Client: A phenylalanine sits in the loop near the end of my target, a MoaD/ThiS family protein, and my nanobody is modeled around it.

The target is: MRTSSVGRCGRISNVSTSSAQDQPVRGQVTLRFWAAAREATGLTEELVPVDGPVTLAVLVADALARHGDSERLRRVLDSCSVLIGDRPVASADPATVLVEPGESVEFLPPFAGG

The starting nanobody is: ELQLVESGGGLVQAGGSLTVSCAASGDISNIIVMGWSRQAPGKERELVAEIFRTGTANYADTVKGRFTISRDNAKNTLYLQMNSLKPEDTAMYYCAAISYAGADDIEMHWGQGTQVTVSG

Modelled complex:
Amino acid sequence: MRTSSVGRCGRISNVSTSSAQDQPVRGQVTLRFWAAAREATGLTEELVPVDGPVTLAVLVADALARHGDSERLRRVLDSCSVLIGDRPVASADPATVLVEPGESVEFLPPFAGG
Amino acid sequence: ELQLVESGGGLVQAGGSLTVSCAASGDISNIIVMGWSRQAPGKERELVAEIFRTGTANYADTVKGRFTISRDNAKNTLYLQMNSLKPEDTAMYYCAAISYAGADDIEMHWGQGTQVTVSG
């Protein structure tokens, strides 16, 4: 006996209960660091295990904690242009921006500074 | 090789308008984001506006509501429409782009700049 769990926003709607949602969606989010962010972390990328969608704000806070709450890293990440896949974050509040398992978050250098 | 060439700078009176352009040529298929930055004498280069491949734009607070960035994909040309210009907008304006350079790198490209002078 199989019940369909398809029914989320932007997907084909189903009248069935969401019993496939009994377990959180597991996976990884990839953080990719470019330029100053790469220098500050010492990493080209970081794989973050997640139990479903997480906010960008949580991902950044966790990254800072893993790197000793470095004030330099905080300033660098605050200055970055951020992409999630092909979609820019732009001026959106990071606490409202969801990142799905399997997505990558890229921290690009700004067109500024010096 | 990606090339960026600015044009359209000049002298304009305060309160006036000016459009600067940036023609992109060469290896344009890997561009992630294009933008405009400016540098006034004795100051650091600062972001003015940027536009992503999706068309989403971002602006510095100092220019919001006065400047508009846009892109003509058929001509591979980036524009910055500057309205309600102030003397503090006087600067060298640089076109910029970030592109992928293989799987593990990016490159930042800059044009030569075009001077915008706003007289009071």
């Amino acid at each position: 006996m199989r019940t369909s769990s398809v029914g989320r926003c932007g997907r084909i709607s189903n009248v069935s209960t969401s019993s496939a949602q009994d377990q959180p969606v597991r996976g990884q989010v990839t953080l990719r660091f470019w330029a100053a962010a790469r220098e500050a972390t010492g990493l080209t990328e970081e794989l973050v295990p997640v139990d479903g969608p997480v906010t960008l704000a949580v991902l950044v806070a966790d990254a800072l904690a893993r790197h000793g709450d470095s004030e330099r890293l905080r300033r660098v990440l605050d200055s970055c242009s951020v992409l999630i896949g092909d979609r820019p974050v732009a001026s959106a509040d990071p606490a409202t921006v969801l990142v799905e398992p399997g997505e990558s978050v890229e921290f690009l250098p700004p067109f500024a500074g010096g | 090789e990606l090339q960026l060439v600015e044009s359209g700078g000049g002298l304009v009176q305060a309160g006036g308008s000016l459009t600067v352009s940036c023609a992109a040529s060469g290896d344009i298929s890997n561009i992630i984001v294009m933008g405009w930055s400016r540098q006034a004498p004795g100051k650091e280069r600062e972001l003015v506006a940027e536009i992503f491949r999706t068309g989403t734009a971002n602006y510095a607070d100092t220019v919001k509501g006065r400047f508009t960035i846009s892109r003509d994909n058929a001509k591979n040309t980036l524009y910055l429409q500057m309205n309600s210009l102030k003397p503090e907008d006087t600067a060298m304006y640089y076109c910029a782009a970030i592109s992928y350079a293989g799987a593990d790198d990016i490159e930042m490209h800059w044009g030569q700049g075009t001077q915008v002078t706003v007289s009071g």

Consultant: That is target F111, numbering each chain sequentially rather than by an antibody scheme. Binder framework residues L47 and W110 help enclose it, and binder S37 hydrogen-bonds to its backbone. All structures and binding effects here are computed estimates, untested by experiment.

Client: Binder V33, in CDR1, rests against target F111. What does V33K do?

Consultant: The design ranks higher and becomes the parent, the base for further edits. Lysine keeps that contact and adds hydrogen bonds to target S81 and the P109 backbone. Its long stem probably packs while its tip reaches polar partners.

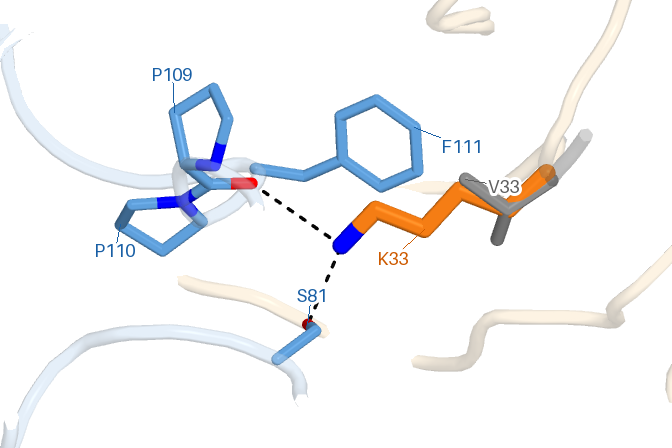
V33K is shown with the old side chain gray, the new one orange, and target S81, P109, P110 and F111 blue. The close-ups each come from a single predicted structure, whose polar contacts are dashed; some don't hold up in repeat predictions, and the text doesn't count them.

Client: In CDR2, F52 touches target L83 and P88, and T54 touches P88. What about F52W with T54N?

Consultant: A predicted gain, and both edits carry forward. Tryptophan spans target S81, L83, P88 and L108, while asparagine keeps P88 and bonds to the D86 backbone. Together these plausibly outweigh the loss of binder K33's bond to target P109, though neither edit can take sole credit.

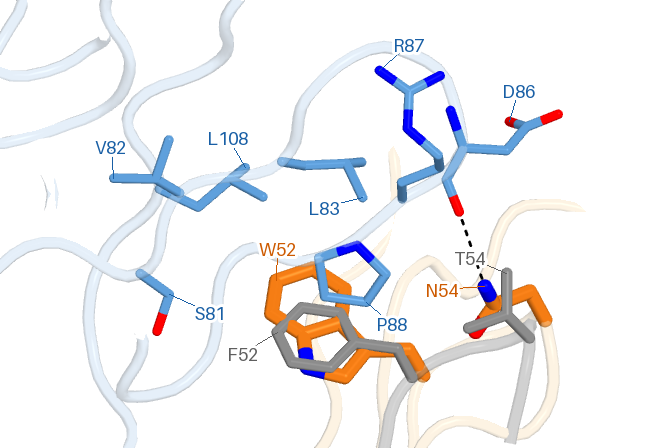
F52W and T54N are shown with target S81, L83, D86, P88 and L108.

Client: Binder K33 meets target S81 and F111, while binder M34 only grazes F111. How do K33M and M34F fare?

Consultant: They come out behind in the prediction, so the parent stays. Methionine retains target F111 but loses the S81 bond, a likely cause. The new phenylalanine remains marginal to the interface.

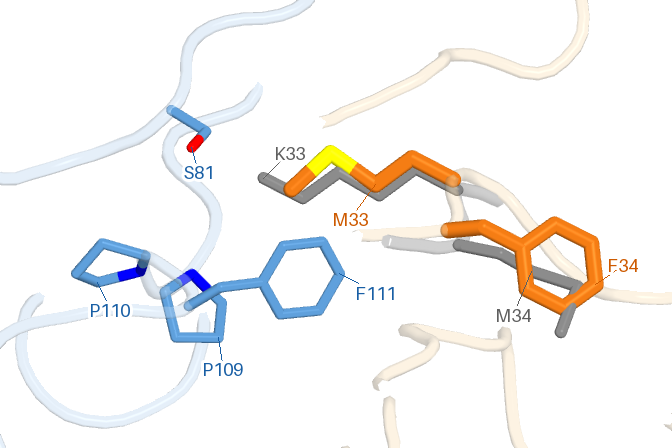
K33M and M34F appear beside target S81, P109 and F111.

Client: And G35I with I106M? G35 in CDR1 hardly reaches target F111, and I106 in CDR3 contacts target W34, L108 and P109.

Consultant: That design ranks far lower. No reliable bound arrangement emerges, so contacts cannot explain it. Isoleucine may not fit where glycine sits, but either edit could be responsible.

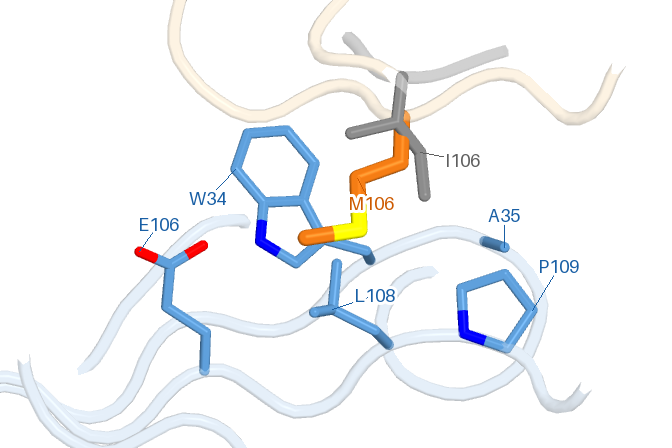
I106M is overlaid on the parent's pose near target W34, L108 and P109.

Client: I98 in CDR3 lies against target P109 and F111. What happens with I98L?

Consultant: It comes out ahead in the prediction and joins the parent. Leucine keeps both contacts and adds target L108, which binder I106 gives up. Moving the branch outward probably suits this nonpolar patch.

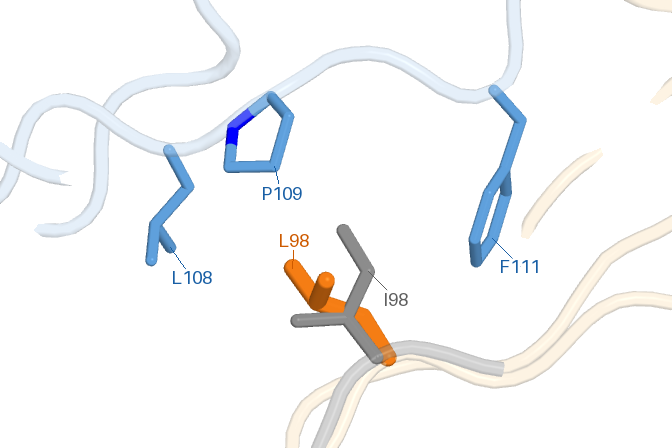
I98L is drawn with target L108, P109 and F111.

Client: What of T56S and M108W? T56 in CDR2 touches target P88, and M108 in CDR3 touches target P109 and F111.

Consultant: A large predicted loss. Serine scarcely reaches P88. Tryptophan adds target P110, but binder S37, L98 and W110 all lose their hold on F111, suggesting that its bulk disrupts the enclosure.

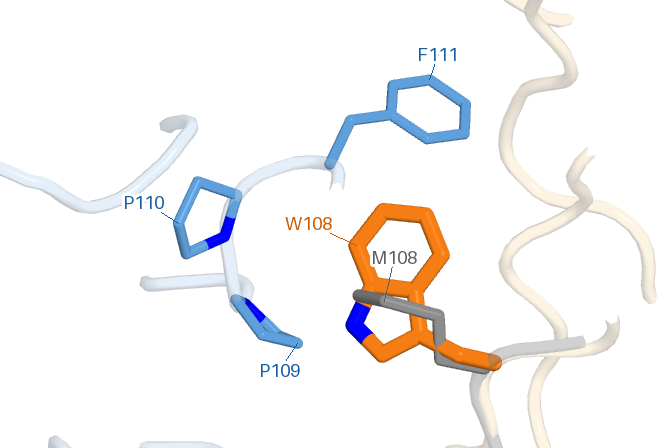
M108W is shown beside target P109, P110 and F111.

Client: The parent's L98 contacts target L108, P109 and F111. How does L98Y compare?

Consultant: It is far inferior by the score. Tyrosine touches L108 and F111 and bonds to the P109 backbone, but binder I32, N54 and T56 lose contacts with target L108, D86 and P88, respectively. Accommodating the ring may shift the other loops.

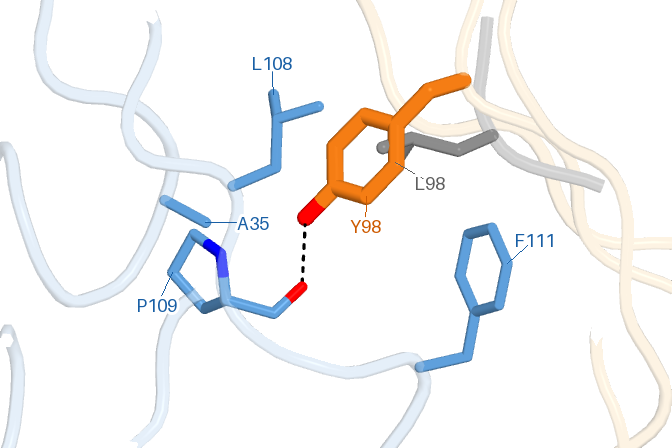
L98Y appears among target A35, L108, P109 and F111.

Client: And L98F, at that same patch?

Consultant: It also ranks far below the parent. Phenylalanine trades target L108 for P110, and binder S37 loses its bond to F111. An aromatic ring seems too bulky here, with or without a hydroxyl.

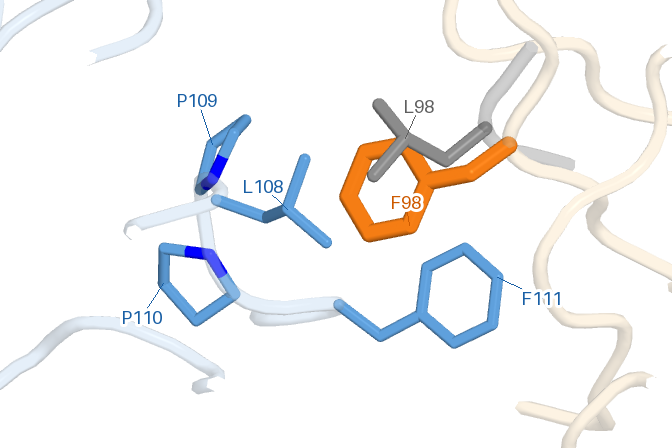
L98F is drawn with target L108, P109, P110 and F111.

Client: D105 in CDR3 just brushes target W34. What does D105E change?

Consultant: The prediction is about level, and the parent stays. Glutamate only skims target W34 and R38, probably too lightly to matter.

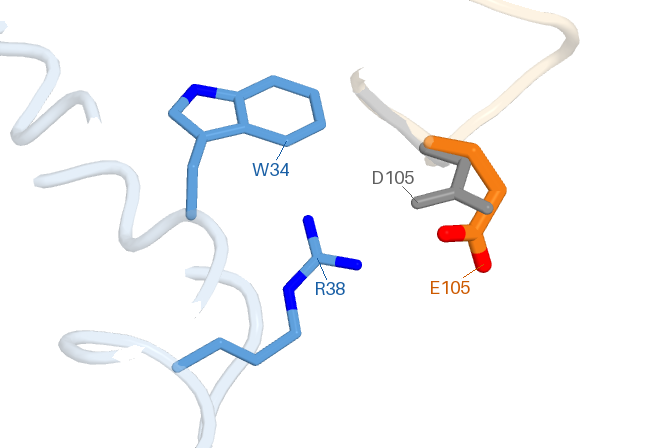
D105E is shown near target W34 and R38.

Client: Binder W52 covers target S81, L83, P88 and L108. Suppose W52V comes with D105M, at that light W34 contact?

Consultant: The design falls far behind in the prediction. Valine keeps only P88, while methionine still hardly meets W34. Uncovering the target's strands is the likelier cause, though the edits are not separated.

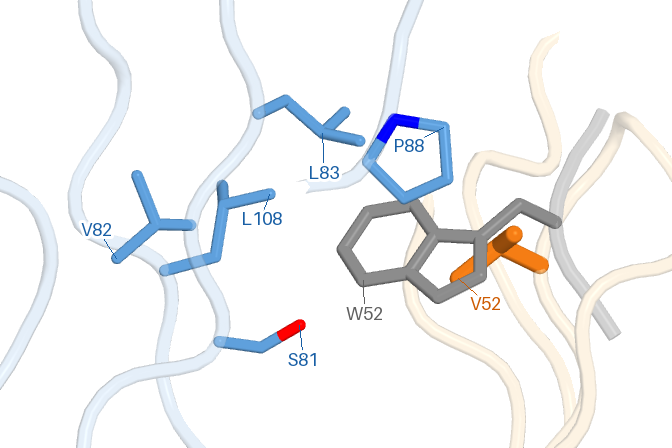
W52V appears with target S81, L83, P88 and L108.

Client: How about K33T with E50T in CDR2? Both old residues touch target F111, and the lysine bonds to target S81.

Consultant: The predicted loss is large. Both threonines reach F111, but the S81 bond disappears. Binder S37 and W110 also lose F111, and binder M108 loses target P109, so the shorter side chains may unsettle the whole target loop.

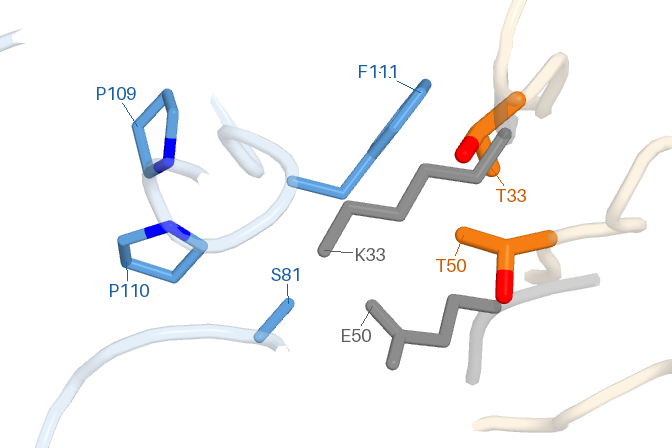
K33T and E50T are drawn beside target S81, P109 and F111.

Client: Binder T56 rests on target P88, and binder I106 on target W34. What follows from T56F and I106N?

Consultant: A far lower rank, with no dependable pose to interpret. Crowding near P88 and a polar group against W34 are both only guesses.

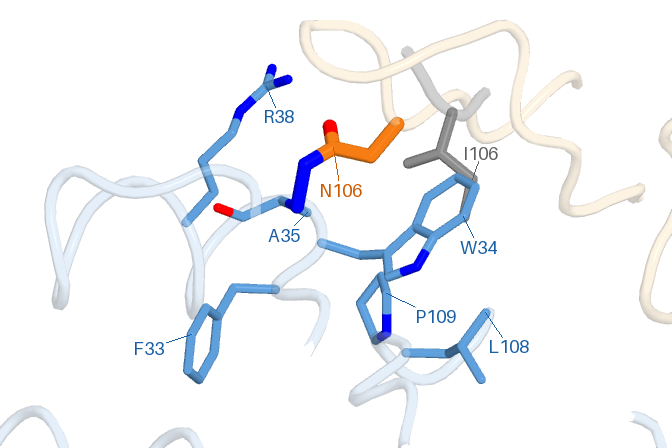
I106N is shown with target W34, R38, L108 and P109.

Client: Y100 in CDR3 touches target W34 and hydrogen-bonds to target E106. What if Y100H accompanies L98N, at the patch of target L108, P109 and F111?

Consultant: By the score, that is far inferior. Asparagine retains only F111, and histidine makes no consistent contact. Asparagine is probably too polar for the patch and histidine too short, but their shares are unknown.

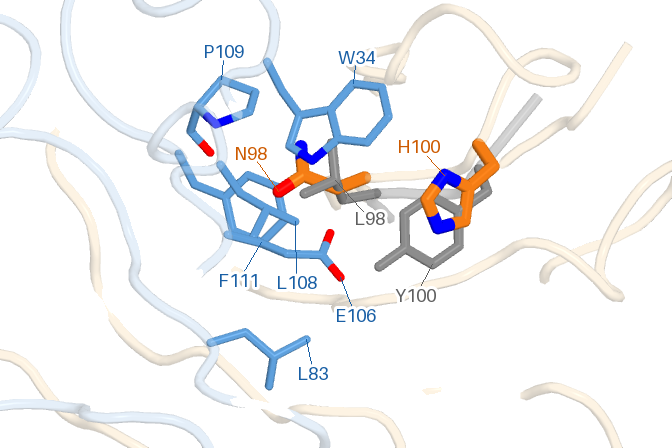
L98N and Y100H appear with target W34, E106, L108, P109 and F111.

Client: D104 in CDR3 bonds through its backbone to target R38. How does D104Y do?

Consultant: It roughly ties with the parent and is not kept. The bond persists, presumably because it needs no particular side chain.

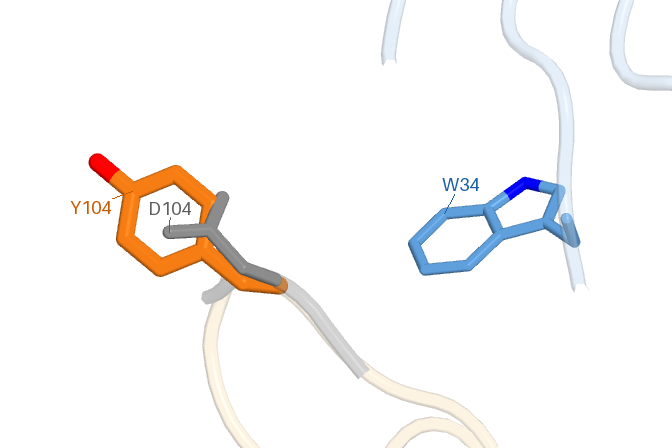
D104Y is drawn near target W34.

Client: And E50D with W52S? The glutamate touches target F111, and the tryptophan target S81, L83, P88 and L108.

Consultant: The pair ranks far lower. Aspartate keeps F111, but serine holds only P88. That echoes the valine design and suggests a need for a broad ring, although E50D may contribute.

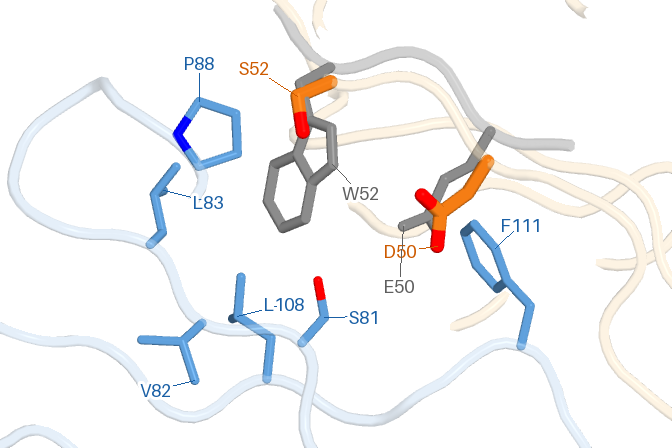
E50D and W52S are shown with target S81, L83, P88, L108 and F111.

Client: Suppose E50D, beside target F111, instead accompanies L98I, replacing the leucine on target L108, P109 and F111?

Consultant: It comes out far behind in the prediction. Aspartate still meets F111, but isoleucine misses L108, and binder N54 loses its bond to target D86. Undoing the earlier leucine gain probably explains part, and shortening the glutamate may add to it.

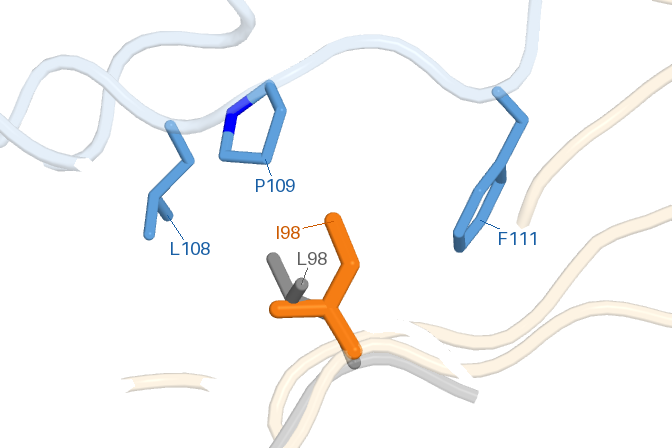
L98I appears beside target L108, P109 and F111.

Client: Binder I106 leans on target W34. What about I106V?

Consultant: The rank is essentially unchanged, so isoleucine stays. Valine touches target W34 and P109, and binder D105 gains a salt bridge to target R38. Extra contacts need not bring a predicted gain.

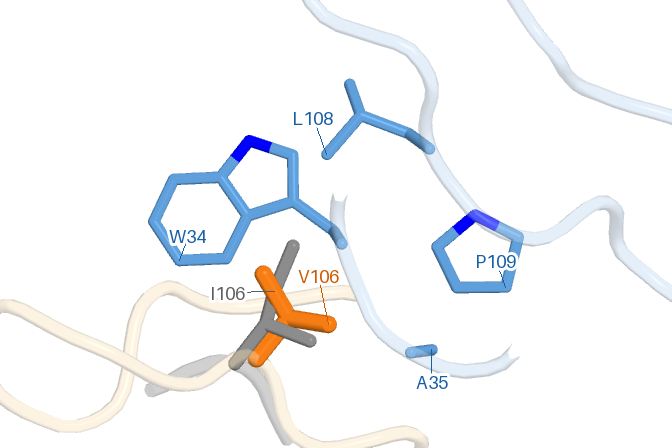
I106V is drawn with target W34, A35, L108 and P109.

Client: How do N54M and Y100W compare? The asparagine bonds to target D86 and touches P88; the tyrosine bonds to target E106 and touches W34.

Consultant: They are about even with the parent, which stays. Both hydrogen bonds go, but methionine lies against target D86 and P88, and tryptophan against target W34 and L108. Added packing may offset the lost bonds.

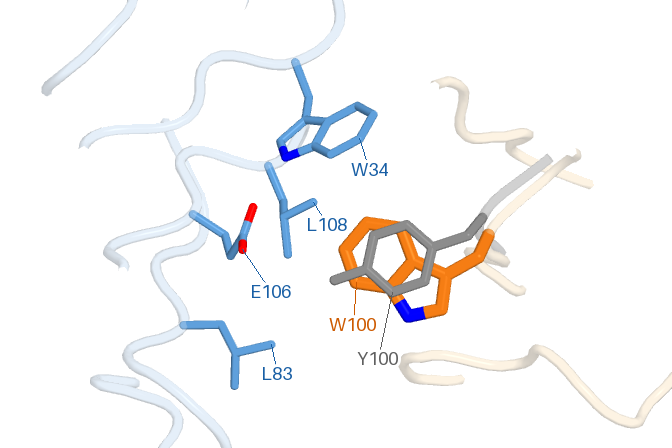
Y100W is shown among target W34, L83, E106 and L108.

Client: Which design is best overall?

Consultant: The one carrying V33K, F52W, T54N and I98L. It ranks far above the start, with a confidently predicted interface.

Its sequence is: ELQLVESGGGLVQAGGSLTVSCAASGDISNIIKMGWSRQAPGKERELVAEIWRNGTANYADTVKGRFTISRDNAKNTLYLQMNSLKPEDTAMYYCAALSYAGADDIEMHWGQGTQVTVSG

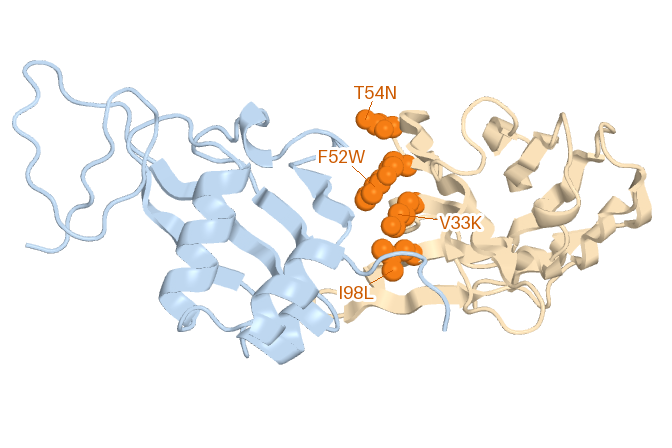
The final complex shows the target in pale blue and the binder in pale orange, with side chains changed from the start as orange spheres.

Client: What does this target want from a binder?

Consultant: The predictions favor a snug enclosure of target F111 by binder K33, L47, E50, A96, L98, M108 and W110, with S37 bonding to its backbone. On the binder, they favor lysine at 33 to reach target S81, leucine at 98 to fit target L108 and P109, and apparently a broad aromatic at 52 to cover target L83, P88 and L108.

Binder 104 and 105 tolerate the single edits seen, and 106 accepts isoleucine or valine. Binder 54 and 100 can, as a pair, trade hydrogen bonds for packing.

The clearest thing to avoid is an aromatic at binder 98. Paired edits also caution, less decisively, against small residues at 52, shortening 50, losing lysine at 33, bulk at 35 or 108, and asparagine at 98 or 106. The predictions do not reward a new contact that costs the grip on target F111.